# Nanobody recognition of a DUF3459 domain-containing protein

The target is a DUF3459 domain-containing protein from Lactobacillus delbrueckii.

Target sequence: KSTRCYGKCSIYSCNWRIYYFYKKLIALRHQERILTDGSFELLDTADAVMAYHRENAEDKWLVVCNLTGEEQEVFLPDKVKEVLLANGPVPEDLSAAVLPAYVAFLCRVKK

Starting nanobody, numbered sequentially along the chain: DVQLQESGGGSVQAGGSLTLSCTASGLTGPPLLMGWYRQAPGKERELIATIGRRGLIYYKDSVQGRFIITRDNTGDNTKSTVTLQMNRLKPEDTAVYYCNTIVDYSYERTWGQGTRVTVSS

Modelled complex:
């Protein structure tokens, strides 16, 4: 069953761990200008994994979400500087990373 | 305790080939990632190639098309072997090559002792 949590997402239509991650992410938007005013870049990943950057002059942030109940392998150009929000383990080096089911995280990345 | 045993290094003239092998033992199942890093004298260790347990392969641009990584996860999964076939070797490939594995979602790395590869012009 497809899980999509990009906008209005009911607990019945997506994984609850992903839902609560996005609920917390939305709450952070009220506190963090990069999430409202920063540039946005959706990264080219397999359909099972959603990843994007938010970036301003001072910071570059990365959101990653494994939308499936299966382990997913991804290549992302980023190196994690600091985990800001996560519902599971976060690899430090994302340039050949393996993500557990339904893991989602927000982190500061290098450059 | 996971242990890595590396083999296959040595000296070769430019244009030659070498095959590196690394066996991880003490496993309780297939590792998440296995791969190879290298470190030339005076330089930082760099990622060369990785292969995931579901088969996703990464190569550094400078070795793409020349190196082939393969992985054998057959059997009872107490051991896994990763192999790096290095073709059309160049002097700039001279380095100590390190096998590396990440066995689970702790993302802790286990490193081999290193295998020296020397490519003479």
């Amino acid at each position: 069953k497809s899980t999509r949590c990009y906008g209005k997402c009911s607990i019945y239509s997506c994984n609850w761990r992903i839902y609560y991650f996005y609920k917390k992410l939305i709450a952070l938007r009220h506190q963090e200008r990069i999430l409202t005013d920063g540039s946005f870049e959706l990264l080219d990943t397999a359909d099972a994994v959603m990843a994007y950057h938010r970036e301003n002059a001072e910071d570059k942030w990365l959101v990653v979400c494994n939308l499936t109940g299966e382990e997913q392998e991804v290549f992302l150009p980023d190196k994690v500087k600091e985990v800001l929000l996560a519902n599971g383990p976060v690899p430090e080096d994302l340039s050949a990373a393996v993500l557990p089911a339904y893991v989602a995280f927000l982190c500061r990345v290098k450059k | 305790d996971v242990q890595l045993q590396e083999s296959g290094g040595g000296s070769v003239q430019a244009g030659g080939s070498l095959t590196l092998s690394c066996t991880a033992s003490g496993l309780t199942g297939p590792p998440l990632l296995m791969g190879w890093y290298r470190q030339a004298p005076g330089k930082e260790r760099e990622l060369i190639a990785t292969i995931g347990r579901r088969g996703l392969i990464y190569y550094k641009d400078s070795v793409q098309g020349r190196f082939i990584i393969t992985r054998d996860n057959t059997g009872d999964n107490t051991k896994s072997t990763v192999t790096l076939q290095m073709n059309r070797l160049k002097p700039e490939d001279t380095a100590v090559y390190y096998c590396n594995t990440i066995v689970d979602y702790s993302y802790e790395r286990t490193w081999g002792q290193g295998t020296r590869v020397t490519v003479s012009s």

All structures and binding outcomes described here are computed predictions, and none comes from an assay.

## The CDR loops and the surface from target E73 to V98

The first trial makes the change I57E in CDR2 of the binder, where I57 has no lasting contact with the target. The change is predicted to disfavor binding, so the starting design remains the template, the best design so far on which each trial builds. E57 does not engage the target either. Binder L47 gains contact with target S95, but binder R53, R54 and L56 lose their backbone hydrogen bonds to target E73, which suggests an indirect effect on how the loop sits.

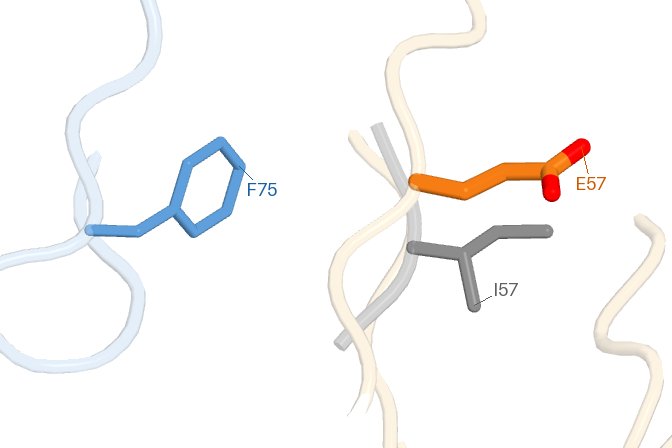
I57E near target F75, with the old side chain in gray, the new one in orange and the target in blue. These views use one predicted model apiece and draw its polar contacts as dashes; a bond that most other predictions lack is treated as absent in the text.

Next comes Y107I in CDR3. The tyrosine lies against target P89, V90 and P91 and hydrogen-bonds to the backbone of target V98. The predicted verdict is strongly unfavorable, and the change is dropped. The variant cannot be placed reliably on the target, perhaps because isoleucine lacks both the reach and the hydroxyl of tyrosine.

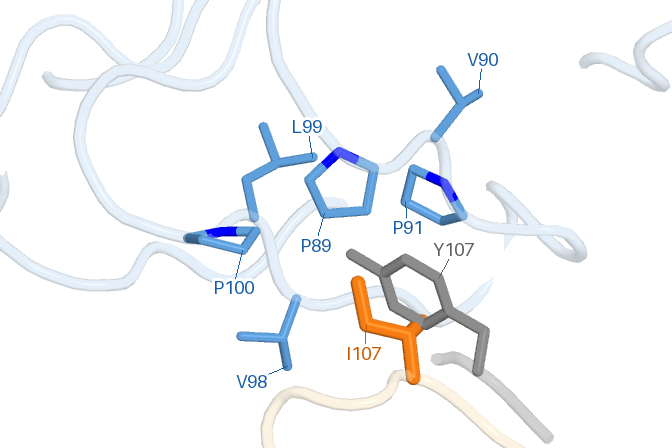
Y107I with target P89, V90, P91 and V98.

In CDR1, L32K replaces a leucine that rests on target V98. Modelled binding is much weaker, and the template keeps L32. No dependable binding geometry emerges. A likely cause is the cost of stripping water from a charged lysine to set it against a nonpolar valine.

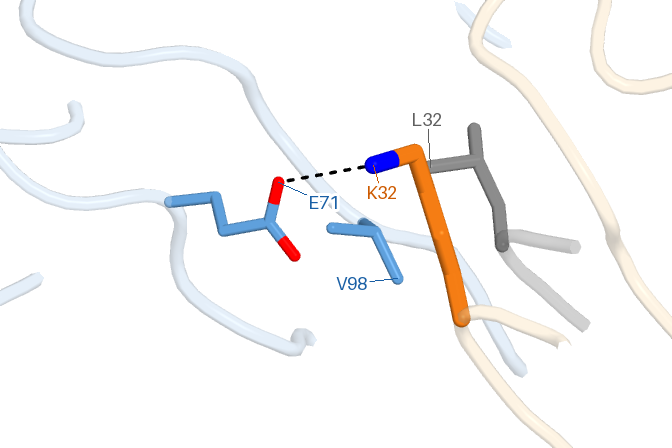
L32K with target E71 and V98.

## CDR2 along the strand at target E73

G55R puts a long, basic side chain on a CDR2 glycine that only grazes target E73. The variant shows a gain in predicted affinity and becomes the template. R55 forms a backbone hydrogen bond to E73 while binder R53 and R54 lose theirs. Binder L56 and Y58 now reach target A96, and binder Y105 no longer packs against target E71. Arginine forms no salt bridge here, so the gain may reflect a reseated loop or a general attraction to this acidic stretch.

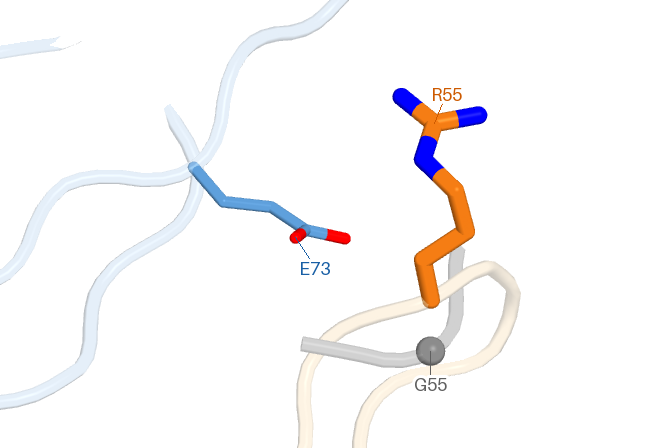
G55R beside target E73.

G52L alters another CDR2 glycine, one with no persistent target contact. Swapped into the template, it boosts predicted binding and is carried forward. L52 nestles among target E73, F75, A96 and V98, probably filling a largely nonpolar hollow that glycine leaves empty. Binder T50 meets target A96, and binder R54 gains a salt bridge to target E70 and a backbone hydrogen bond to E73. In exchange, binder L33, R55 and L56 give up their contacts with target V98, E73 and A96, respectively.

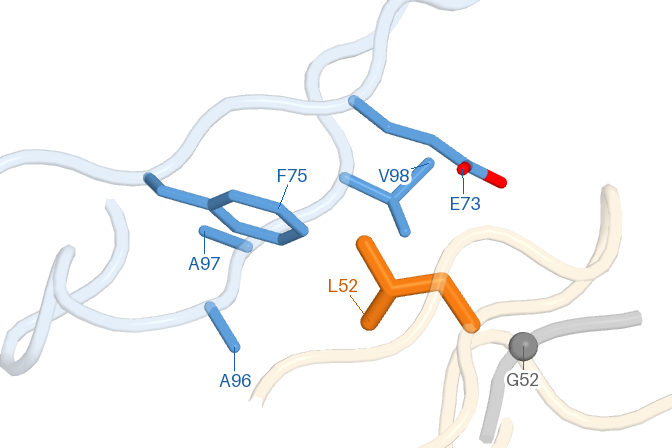
G52L among target E73, F75, A96 and V98.

## The CDR3 tyrosines and the target's acidic loop

Y107I is now tried on the template carrying G52L and G55R, where Y107 still touches target P89, V90 and P91 and bonds to the V98 backbone. This form of the binder is predicted to grip far less tightly and is set aside. Again no reliable pose is found, so the remodelled CDR2 apparently cannot make up for the tyrosine.

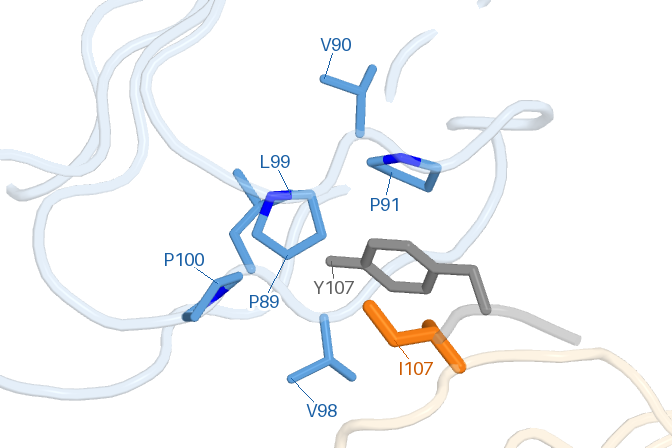
Y107I laid onto the template's pose, with target P89, V90, P91 and V98.

Y105E changes the neighboring CDR3 tyrosine, which hydrogen-bonds to target E71 and covers target V98, L99 and P100. The change heavily disfavors computed binding and is not kept. The complex is too uncertain to read contacts from. Losing the ring plausibly uncovers the nonpolar patch, and a negative charge beside E71 may add repulsion.

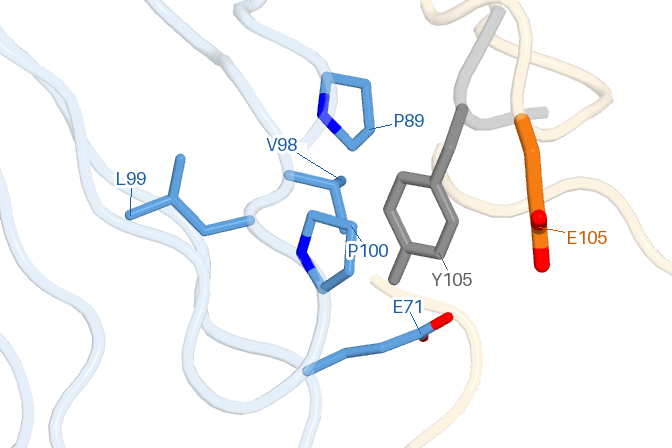
Y105E with target E71, V98, L99 and P100.

In CDR2, R54H replaces an arginine that forms a salt bridge with target E70, lies against target E71 and E73, and makes backbone hydrogen bonds with both. The predicted verdict is neutral, and the template keeps R54. Histidine loses the salt bridge but holds the E73 contacts and hydrogen-bonds to E71, while binder R53 and Y105 also close in on E71. The link to E70 seems dispensable, or is offset by these contacts.

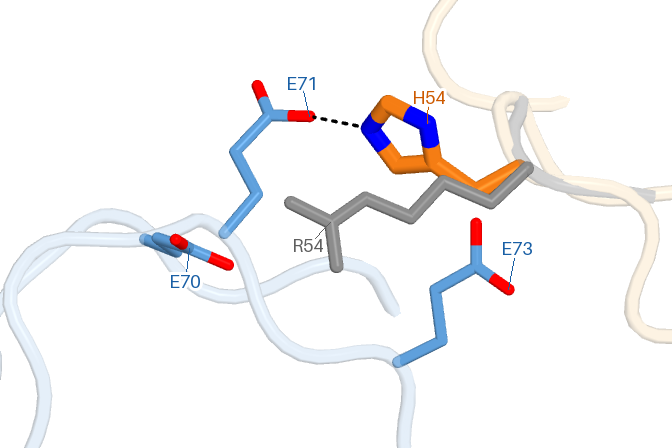
R54H with target E70, E71 and E73.

Y107F removes only the hydroxyl from the binder tyrosine that lies on target P89 to P91 and bonds to the V98 backbone. Predicted binding is much weaker, and tyrosine stays. Although the ring is preserved, the variant has no trustworthy pose. Phenylalanine and isoleucine both lack the hydroxyl, which points to its hydrogen bond as a likely anchor.

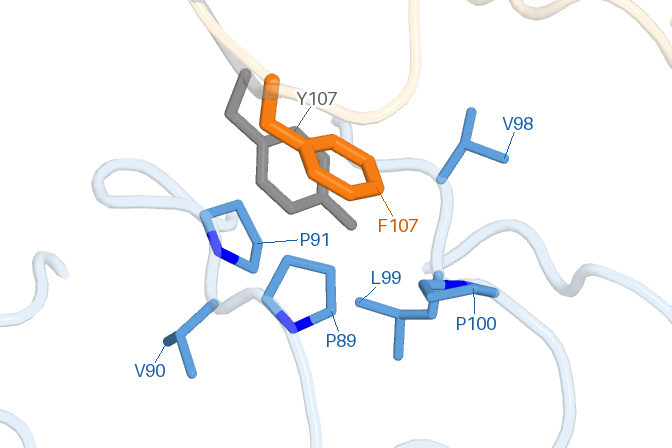
Y107F laid onto the template's pose, with target P89, V90, P91 and V98.

Y105G deletes the binder side chain that spans target E71, V98, L99 and P100. The variant suffers a large loss in predicted affinity and is discarded. Its position on the target is unresolved. Glycine adds no charge, so the missing tyrosine is the simplest explanation shared with Y105E, though a more flexible CDR3 could contribute.

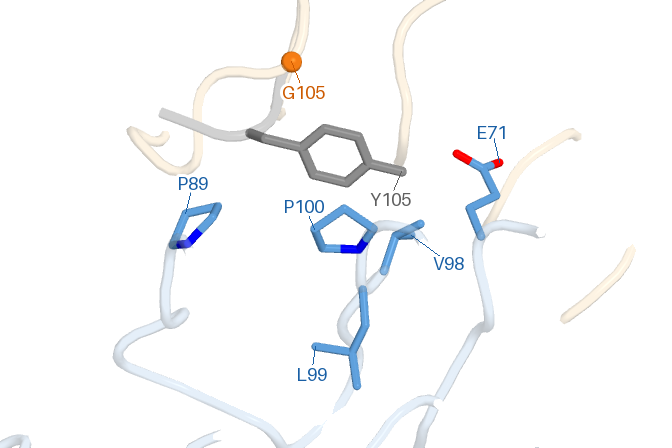
Y105G laid onto the template's pose, with target E71, V98, L99 and P100.

R54W sets a bulky indole where the binder's arginine meets target E70, E71 and E73. In the template, this change impairs modelled binding and is not adopted. W54 hydrogen-bonds to E71 and keeps the E73 contacts, and binder R53 and Y105 pack against E71. Histidine gives the same pattern without penalty, so the contacts do not explain the loss. The larger ring may simply be harder to accommodate.

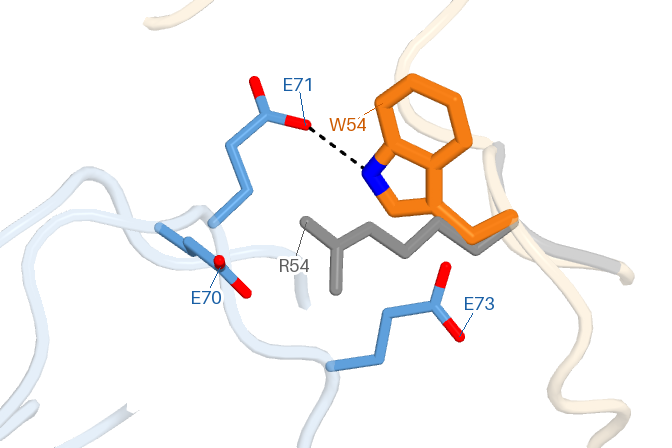
R54W with target E70, E71 and E73.

## The nonpolar patches at target F75 and V98

Y58N puts a small amide in place of the CDR2 tyrosine that leans on target F75 and A96. This form is expected to hold the target far less tightly, and the template is unchanged. N58 still touches F75 and adds a hydrogen bond to the backbone of target S95, but loses A96. The new bond apparently cannot replace a broad aromatic face.

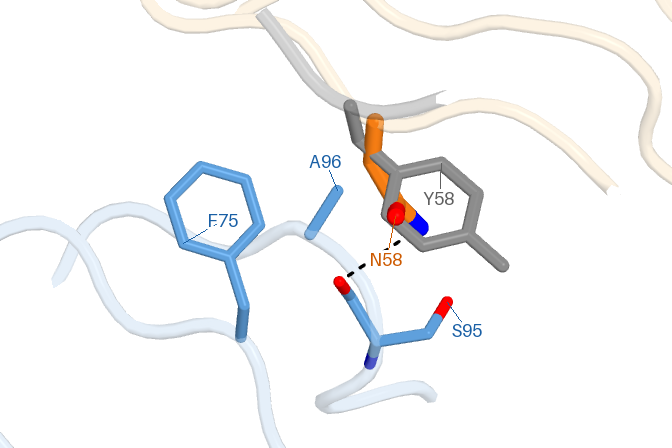
Y58N with target F75, S95 and A96.

Y58L offers the same target residues, F75 and A96, an aliphatic side chain instead. It strongly disfavors predicted binding and is dropped. L58 contacts target F75, S95 and A96, and binder Y105 gains packing against target E71, so lost contacts do not account for the result. Taken with Y58N, it suggests that the site needs the size or flat shape of tyrosine, beyond mere hydrophobicity.

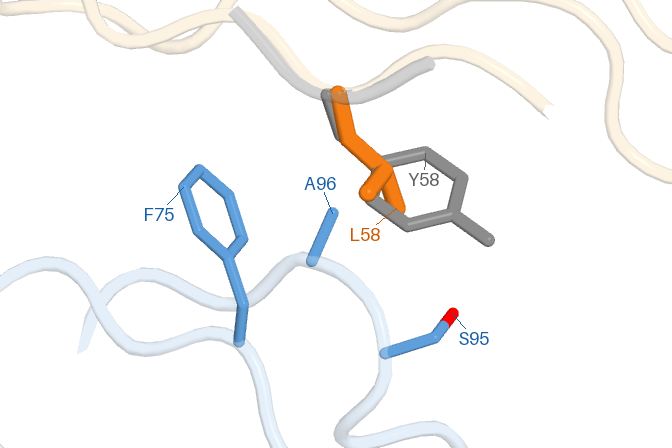
Y58L with target F75, S95 and A96.

Y105Q places a neutral amide where the binder's tyrosine bonds to target E71 and covers V98, L99 and P100. The computed verdict is strongly unfavorable, and Y105 is retained. No convincing complex is obtained. Glutamine could in principle donate a hydrogen bond to E71, but like glutamate and glycine it has no ring, which probably supplies both packing and reach.

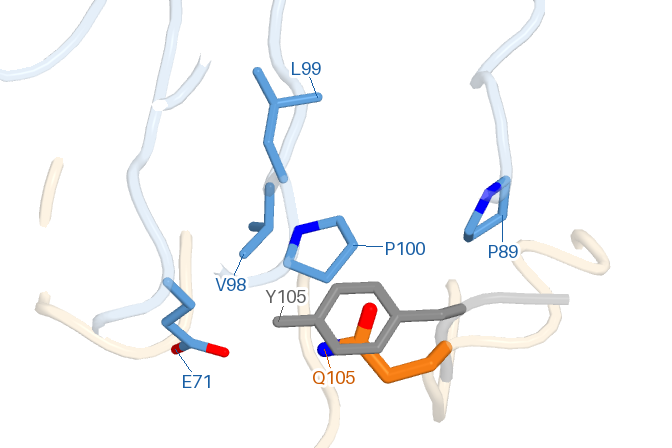
Y105Q laid onto the template's pose, with target E71, V98, L99 and P100.

## CDR2 facing the target's glutamates

R53F exchanges the binder arginine that forms a salt bridge with target E71 for an uncharged ring. Binding is predicted to be much weaker, and the template keeps R53. The variant finds no well-defined position on the target. Loss of the charge pair is the likely cause, although a single substitution cannot separate this from a poor fit of the ring.

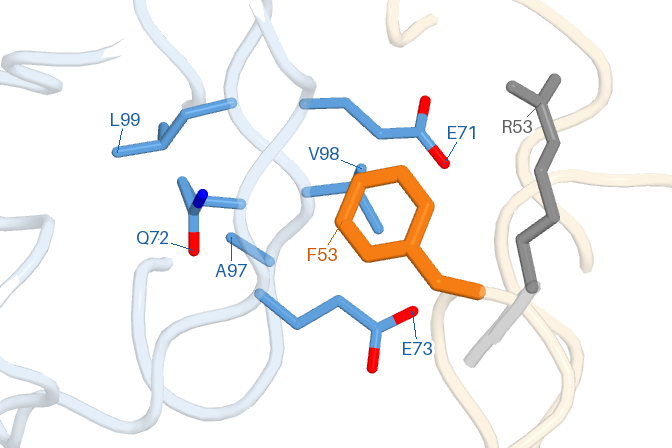
R53F laid onto the template's pose, with target E71, Q72, E73 and V98.

R54K keeps a positive charge at the binder position that contacts target E70, E71 and E73. The variant shows essentially no change in predicted affinity, so R54 stays. Lysine preserves the packing and backbone hydrogen bonds with E71 and E73 but does not pair with E70. As with histidine, that salt bridge appears to be worth little.

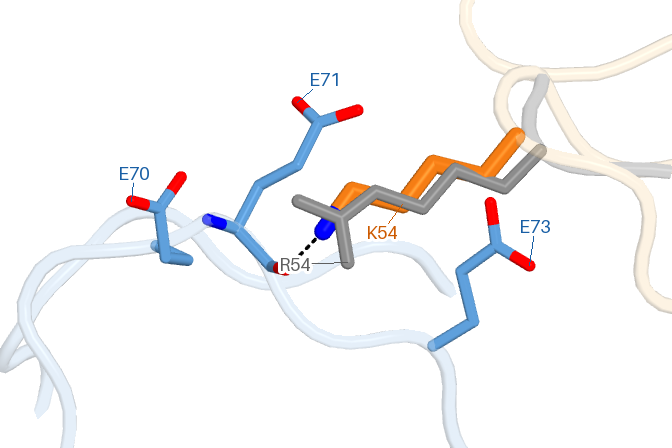
R54K with target E70, E71 and E73.

L56G removes a CDR2 side chain that rests against target E73. Introduced into the template, the change improves predicted binding and is carried forward. G56 makes a backbone hydrogen bond to E73 in place of the packing contact. Glycine tolerates backbone angles that are costly for other residues, and this freedom may let the loop settle against the target strand.

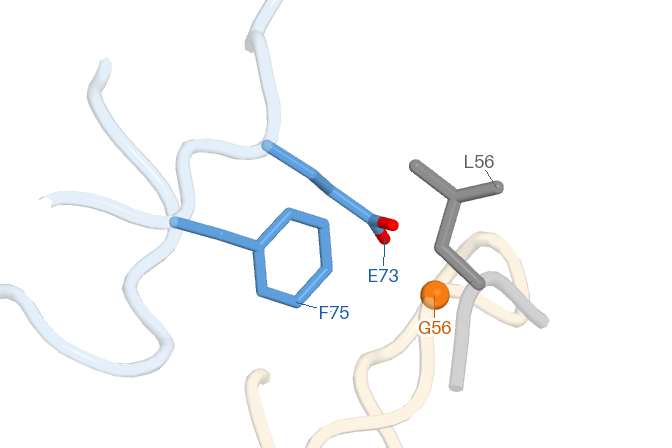
L56G with target E73 and F75.

## The CDR3 periphery and the hollow beside target F75

E108R reverses the charge of a CDR3 residue that has no sustained contact with the target. This form is predicted to grip about as tightly as the template, which stays as it is. R108 also makes no lasting contact, and the position is probably too far from the target for its charge to matter.

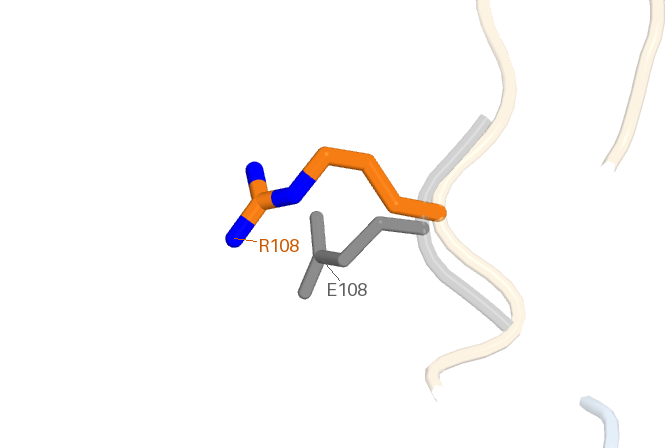
E108R, with no target residue near enough to be drawn.

L52I moves the branch point of the binder side chain lodged among target E73, F75, A96 and V98. The change strongly disfavors modelled binding, and leucine is kept. I52 still touches E73, F75 and A96 but misses V98, and binder R54 no longer packs against E73. The two residues are isomers, so shape is the probable cause: branching next to the backbone seems to fill the hollow less well.

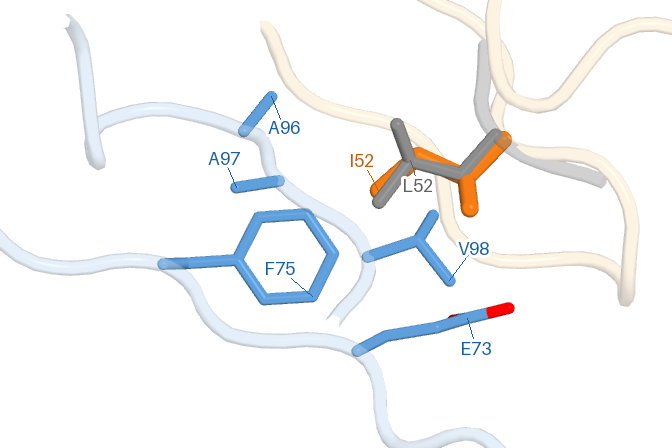
L52I among target E73, F75, A96 and V98.

## The whole interface

The best design carries G52L, G55R and L56G. It is predicted to bind far better than the starting nanobody, and its interface is modelled with confidence.

Final sequence: DVQLQESGGGSVQAGGSLTLSCTASGLTGPPLLMGWYRQAPGKERELIATILRRRGIYYKDSVQGRFIITRDNTGDNTKSTVTLQMNRLKPEDTAVYYCNTIVDYSYERTWGQGTRVTVSS

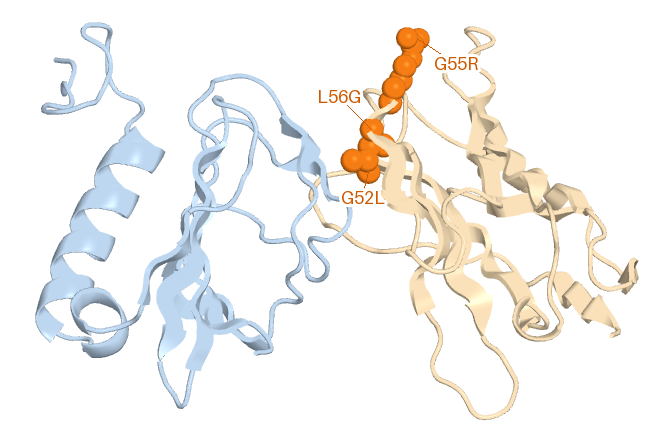
The final complex, with the target in pale blue, the binder in pale orange and the side chains that differ from the start as orange spheres.

The predictions favor a binder that covers the target's nonpolar surface with closely fitting side chains. In CDR3, that means tyrosine at 105, lying over target V98 to P100 and bonding to E71, and tyrosine at 107, lying along target P89 to P91 and bonding to the V98 backbone. Glutamate, glutamine and glycine are to be avoided at 105, and even phenylalanine falls short at 107. Binder position 52 favors leucine over glycine or isoleucine, position 58 favors tyrosine over asparagine or leucine, and position 32 favors nonpolar leucine over lysine against target V98.

Along the target's acidic stretch, the predictions favor arginine at binder position 53, paired with target E71, and a CDR2 backbone able to hydrogen-bond to target E73, helped by glycine at 56. Arginine at 55 is favored when introduced, although it has no steady contact in the final complex. Binder position 54 accepts arginine, lysine or histidine, and position 108 accepts either charge. Phenylalanine at 53, tryptophan at 54 and glutamate at 57 are all predicted to weaken binding and are best avoided.